A nanobody against a DUF3781 domain-containing protein from Prevotella

The target sequence was: MIIEKLCYTELVYDRINRKLGLHLSPHEIESFVSEIIESTDDAHIQKRGKNYYVTNDAAHVRIRVNSFKYGVITVDII

The starting nanobody was: QVQLQESGGGLVQAGGSLRLSCTTSGLLLGILNVSWFRQAPGEEREFVGAIRLLRGTTDYADSVKGRFTISRDNAKNTFYLQMNSLKTEDTAVYYCAAGAGSDIRSPESYDYWGQGTQVTVSS

Backbone model:
């Protein structure tokens, strides 16, 4: 459901690559984000303020998504 | 940054077994897949097998399926390639790689590579 509504800006692809230290294409970044969300239990998807926080401890990442427009904001290493 | 170090290569007779190790330094931050590739002289780098870290599932090239097994020891930060029923065709430099690309069989999906370990299978 969230995955079907996700949107990305050109700048977010560069940001995600920098945060993760990777060189993924835009398509690969979208696949990475989708795989993280699909593998994350609903209990670890929390709305805080205007954003969803998808926390996946196994991958050591947290994804922030705007809750109204479902724009991917960033991926943080945790 | 993830650093990878292979070990365990050597000379082994056909039909024999050998276990390669890939020791990772640091956390596997933003890494979804760890894989083994091999390259014989004059040939292109060939996919051997991979493990998907989130799901724990493995995938193998047809040429090694049933003979090779990938496993992980989290306590030692090490991935293993168990190679059984070795053939002379398995002679190559073996590399471990780590990345987050969607095509686990493509070298382009991996940003971190070890230096390689030589495996030589004699008849």
């Amino acid at each position: 459901m969230i995955i079907e509504k996700l949107c990305y800006t050109e700048l977010v692809y560069d940001r995600i690559n920098r945060k993760l230290g990777l060189h993924l294409s835009p398509h690969e970044i979208e696949s990475f984000v989708s795989e993280i969300i699909e593998s994350t239990d609903d209990a670890h998807i929390q709305k805080r303020g205007k954003n969803y926080y998808v926390t996946n401890d196994a991958a050591h990442v947290r994804i922030r998504v705007n809750s109204f427009k479902y724009g991917v904001i960033t991926v943080d290493i945790i | 940054q993830v650093q990878l170090q292979e070990s365990g290569g050597g000379l082994v007779q056909a039909g024999g077994s050998l276990r390669l190790s890939c020791t990772t330094s640091g956390l596997l931050l933003g890494i979804l897949n760890v894989s083994w590739f091999r390259q014989a002289p004059g040939e292109e780098r060939e996919f051997v097998g991979a493990i998907r870290l989130l799901r724990g599932t493995t995938d193998y090239a047809d040429s090694v399926k049933g003979r090779f097994t990938i496993s992980r020891d989290n306590a030692k930060n090490t991935f293993y390639l168990q190679m059984n029923s070795l053939k002379t065709e398995d002679t190559a430099v073996y590399y471990c790689a780590a990345g987050a690309g969607s095509d686990i069989r493509s070298p382009e999906s991996y940003d971190y590579w070890g230096q390689g370990t030589q495996v030589t299978v004699s008849s």

The site lay mostly on target helices carrying hydrophobic L20, F32 and I36 and acidic E28, E35 and E38. Beside them were loop residues L22, L24 and A59, and strand residues N56, H60 and I77. All structures and binding effects here came from calculation rather than experiment. Numbering runs sequentially along each chain, and replacements always refer to the nanobody. The starting design, which had no reliable pose, served as the first lead.

The first variant combined A100→Y and D111→Q in CDR3, where no contacts could be assigned. It came out about level in the prediction. Adding a ring and removing a charge left the pose unresolved.

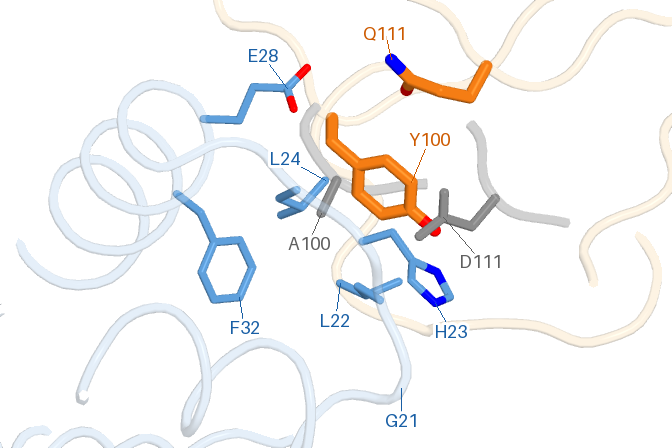
A100→Y and D111→Q with target L22, H23, L24 and E28, showing old side chains in gray, new ones in orange and target residues in blue. In every panel, a dashed line is a polar contact in that particular model; the text goes by what most predictions agree on, which may be fewer bonds.

L32→V and V34→I exchanged aliphatic CDR1 residues that had no known partners. This variant was a poorer predicted binder, and it offered no dependable pose to explain why.

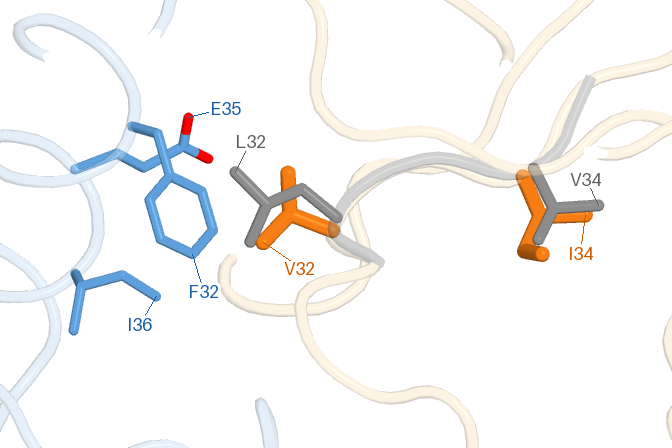
L32→V and V34→I with target F32, E35 and I36.

L54→F in CDR2 and G101→Y in CDR3 put rings at two positions without assigned contacts. The pair was predicted to be harmless. F54 lay against target I36 and A59, while Y101 met target L24 and E28 and hydrogen-bonded to the backbone of target H23. These contacts brought no evident advantage.

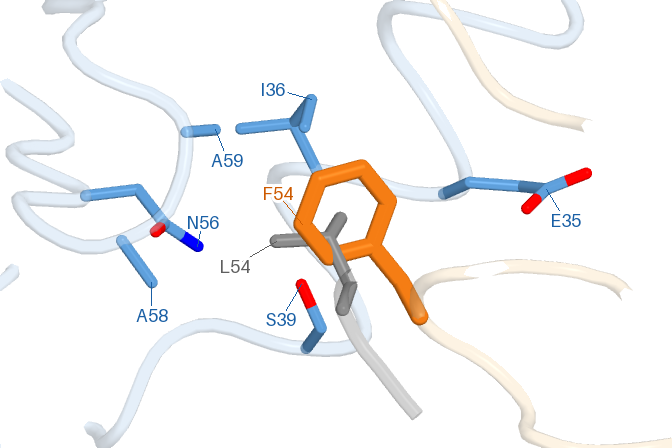
L54→F with target I36, N56 and A59.

L27→I moved the branch point of a CDR1 side chain with no established partner. Predicted binding hardly changed, and the pose stayed uncertain.

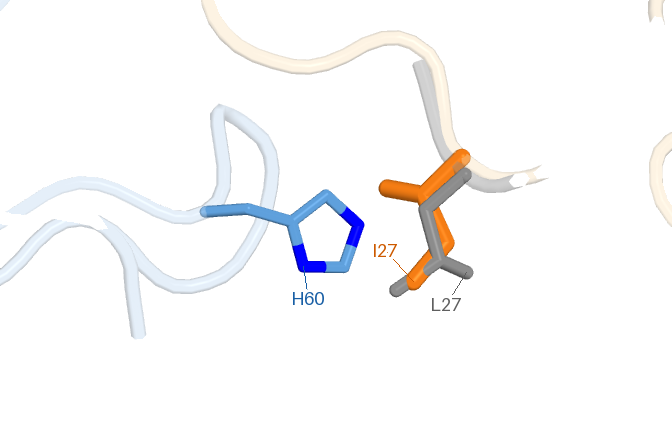
L27→I with target H60.

G30→F in CDR1 accompanied G101→E and S102→R in CDR3, enlarging three small residues of unknown contacts. The variant came out behind in the prediction, with no trustworthy structure to suggest a cause.

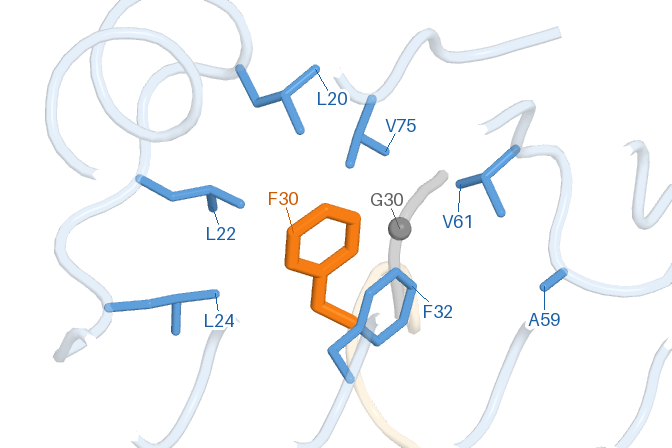
G30→F with target L20, F32, A59 and V61.

S102→G alone removed a CDR3 side chain whose partners were undefined. It was predicted to be harmful. Glycine may have loosened the loop, but the pose remained unsettled.

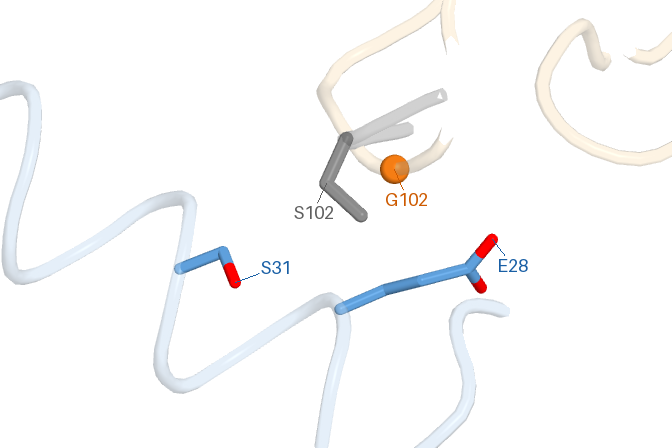
S102→G with target E28 and S31.

S102→G was then paired with S109→I, at another CDR3 serine without assigned contacts. This variant was predicted to bind worse than the current lead. It also lacked a reliable pose, and isoleucine had not rescued the glycine replacement.

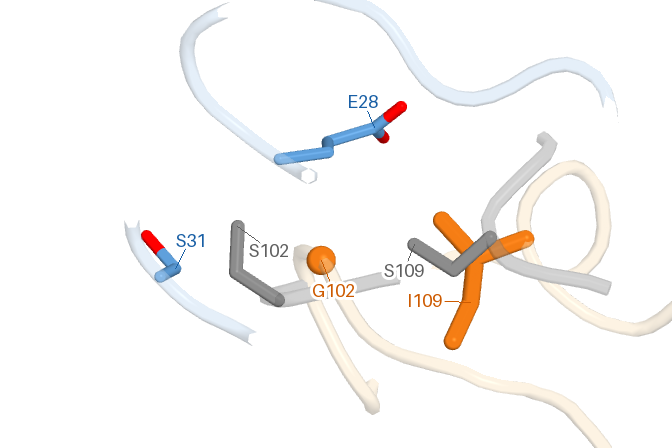
S102→G and S109→I with target E28 and S31.

G30→S in CDR1 came with R52→S and R55→L in CDR2, none at a known contact. The result was a poorer predicted binder. Losing two positive charges might have suited the acidic site badly, although no firm pose supported this.

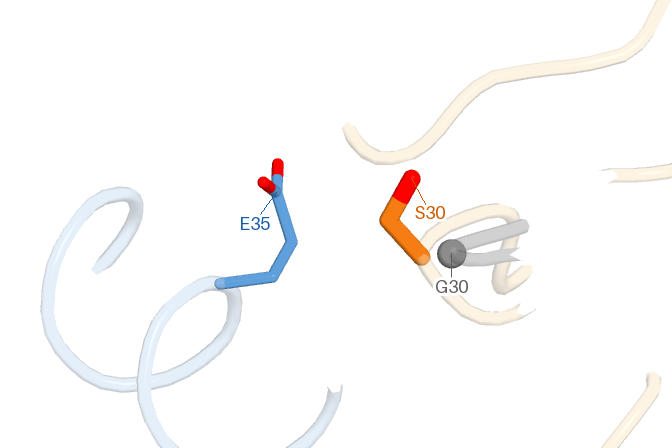
G30→S with target E35, the old binder superimposed on the new pose.

L54→S and R55→H in CDR2 joined D111→A in CDR3, again with no contacts to go on. The combination fell behind in the prediction. Its placement was uncertain, and no single replacement could be blamed.

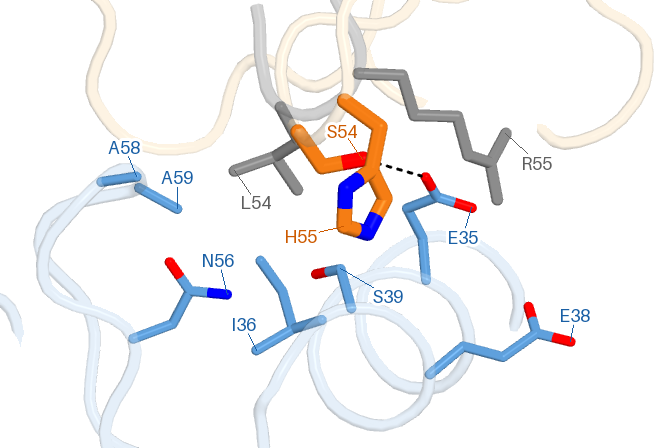
L54→S and R55→H with target E35, E38, S39 and N56.

L54→Q exchanged the CDR2 leucine, still without a defined partner, for an amide. The variant was predicted to bind far better and became the current lead. It adopted a clear pose, with Q54 resting against target E35 and S39 and hydrogen-bonding to target S39 and N56. Glutamine probably supplied both reach and polarity, whereas leucine and phenylalanine cannot make these bonds and serine is shorter.

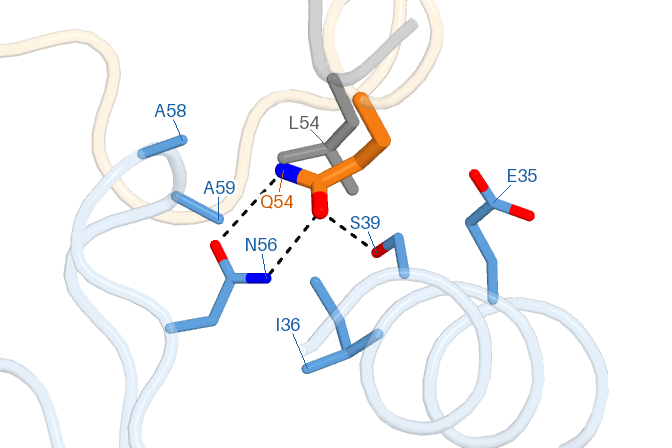
L54→Q with target E35, S39 and N56.

D111→S and Y112→Q followed in CDR3. D111 had touched target L22 and hydrogen-bonded to target H23, while Y112 only grazed target G21. The variant came out far ahead in the prediction, and both replacements were carried forward. In a shifted pose, S111 brushed target L24 and E28, and Q112 had no lasting partner. Nanobody L32, Q54 and R55 gained packing against target S31, I36 and S39, respectively. Nanobody L29 left target H60, and backbone hydrogen bonds from G30 to target A59 and from S102 to target E28 disappeared. This exchange did not readily explain the gain, though removing a negative charge near target E28 may have helped.

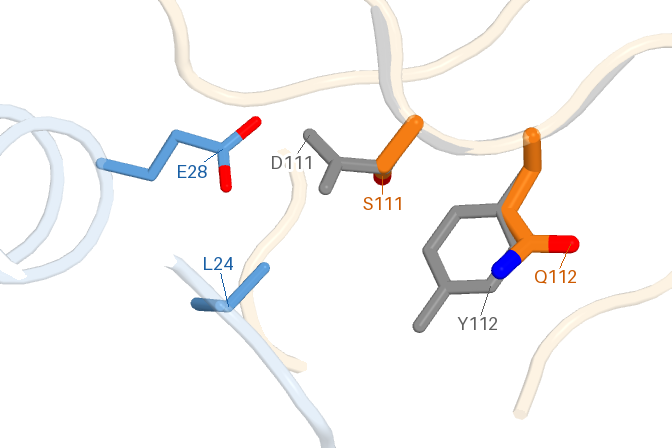
D111→S and Y112→Q with target L24 and E28, the old binder superimposed on the new pose.

L27→I and L29→P in CDR1 were combined with the reversal Q112→Y. Nanobody L27 had lain against target H60 and L29 against target I77, while Q112 was free. This was a better predicted binder and became the current lead. I27 and P29 kept those partners, and Y112 packed against target L22. The pose moved again, restoring the G30 and S102 backbone bonds and bringing A100 against target L24, while the L32 contact with target S31 and the R55 contact with target S39 were lost. Proline may have steadied CDR1, but its contribution was not isolated.

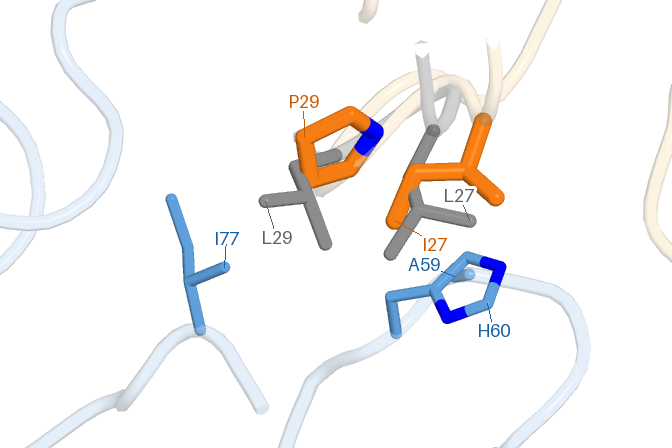
L27→I and L29→P with target A59, H60 and I77, the old binder superimposed on the new pose.

The next variant carried L28→A and P29→R in CDR1 and A100→E in CDR3. Nanobody L28 had skimmed target A59 and H60, P29 had met target I77, and A100 had met target L24. It was predicted to bind far worse. The pose became unreliable, plausibly because two hydrophobic contacts had been given charged side chains.

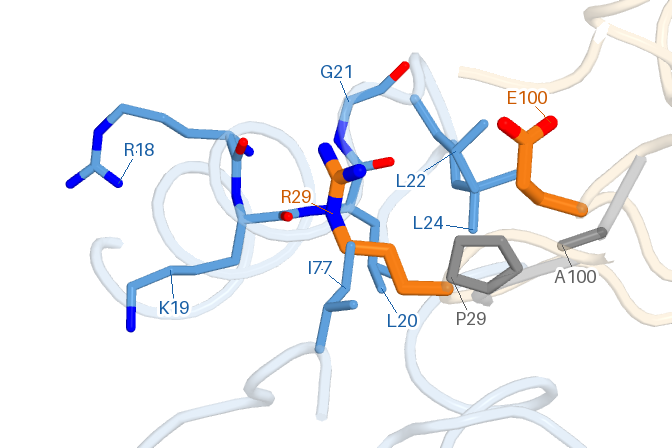
P29→R and A100→E with target L22, L24 and I77, the variant superimposed on the earlier pose.

L32→H replaced the CDR1 leucine that rested against target F32 and E35. It was predicted to be very harmful, and no dependable pose remained. A flat, polar ring probably fitted poorly where a branched aliphatic group had covered the phenylalanine.

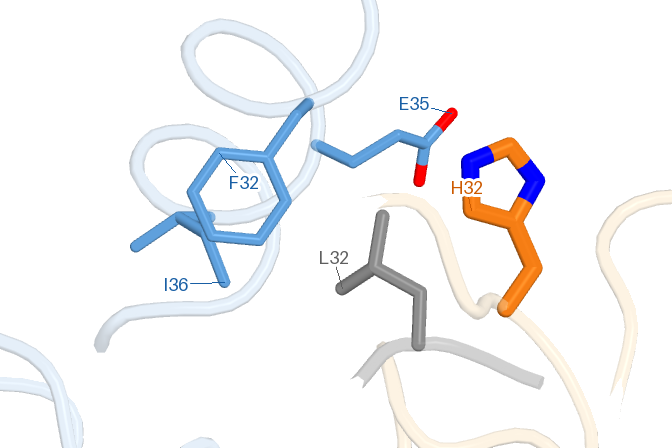
L32→H with target F32, E35 and I36.

L32→Y changed the same contact, alongside G101→L and S111→F in CDR3. G101 had lightly touched target L24 and E28, and S111 had grazed target L22. The variant came out far behind in the prediction. It had no settled pose, perhaps because three larger side chains crowded the interface.

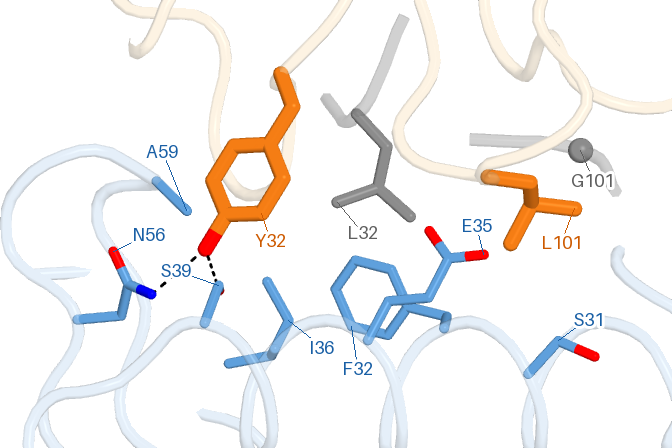
L32→Y and G101→L with target S31, F32, E35 and I36.

S102→N and Y112→V altered two CDR3 contacts. S102 had packed against target E28 and hydrogen-bonded to it through both backbone and side chain, while Y112 lay on target L22. Together they were predicted to be harmless, and the current lead was retained. N102 kept the packing and backbone bond and found a hydrogen bond to target S31, while V112 made no steady contact. The new bond may have offset the losses.

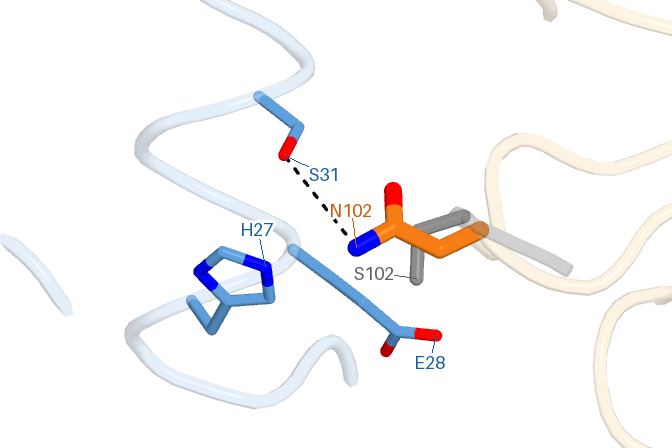
S102→N with target H27, E28 and S31.

L32→Y was also tried with S102→T and S109→R in CDR3. Nanobody L32 had covered target F32 and E35, S102 had bonded to target E28, and S109 had just reached that glutamate. The variant was a poorer predicted binder. In an altered pose, Y32 met target L22 and hydrogen-bonded to the backbone of target L20, and nanobody I31 packed against target L20, L22 and L24. R109 formed a salt bridge with target E28, which T102 scarcely touched. Q54 lost its hold on target S39 and N56, suggesting that the new contacts cost more valuable ones.

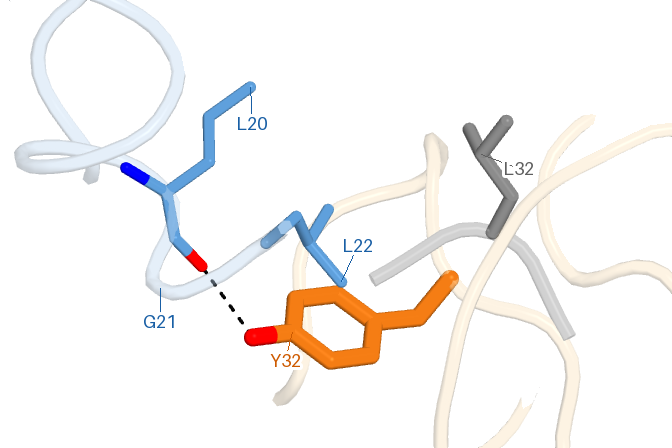
L32→Y with target L20, G21 and L22, the old binder superimposed on the new pose.

R55→K in CDR2 was paired with A100→I in CDR3. R55 had formed salt bridges with target E35 and E38, and A100 had touched target L24. The variant was predicted to bind far worse. I100 reached both target L24 and F32, but K55 found no stable partner. Q54 also lost its packing against target E35, and S102 its backbone bond to target E28. Lysine may have lacked the geometry to span both acids, or isoleucine may have wedged the surfaces apart.

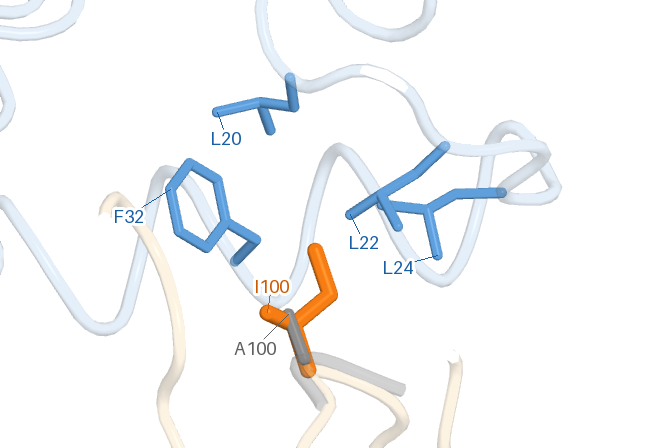
A100→I with target L20, L22, L24 and F32.

The best design carried L27→I, L29→P, L54→Q and D111→S. It was predicted to bind far better than the start, with a confidently modelled interface.

Its sequence was: QVQLQESGGGLVQAGGSLRLSCTTSGILPGILNVSWFRQAPGEEREFVGAIRLQRGTTDYADSVKGRFTISRDNAKNTFYLQMNSLKTEDTAVYYCAAGAGSDIRSPESYSYWGQGTQVTVSS

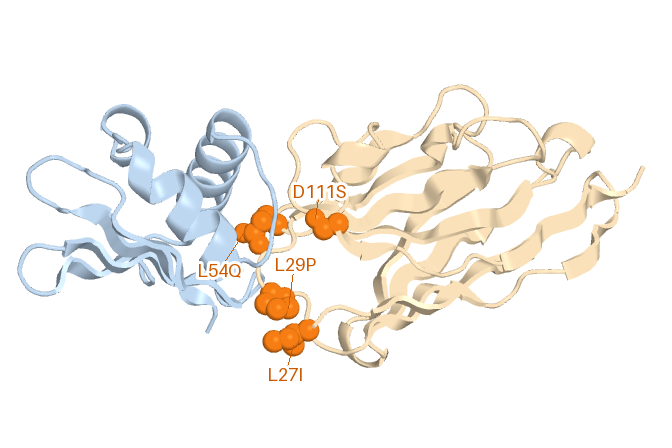
The final complex, with the target pale blue, the nanobody pale orange and the side chains that differ from the start as orange spheres.

The predictions favored polar anchors around a closely fitted hydrophobic patch. The clearest evidence supported glutamine at nanobody position 54, bonding to target S39 and N56, and leucine at 32, covering target F32. The preferred design also placed arginine at 55 against target E35 and E38, a small polar residue at 102 against target E28, and alanine at 100 against target L24. Nanobody I27, P29 and G30 met target H60, I77 and A59, respectively. Uncharged serine was favored at 111, while the contact between Y112 and target L22 appeared less essential.

The predictions argued against histidine at 32 and glycine at 102. Less certainly, because these came in combinations, they disfavored tyrosine at 32, charge at 29 or 100, extra bulk at 100, 101 or 111, and the loss of R55. New contacts did not pay when the existing anchors were lost.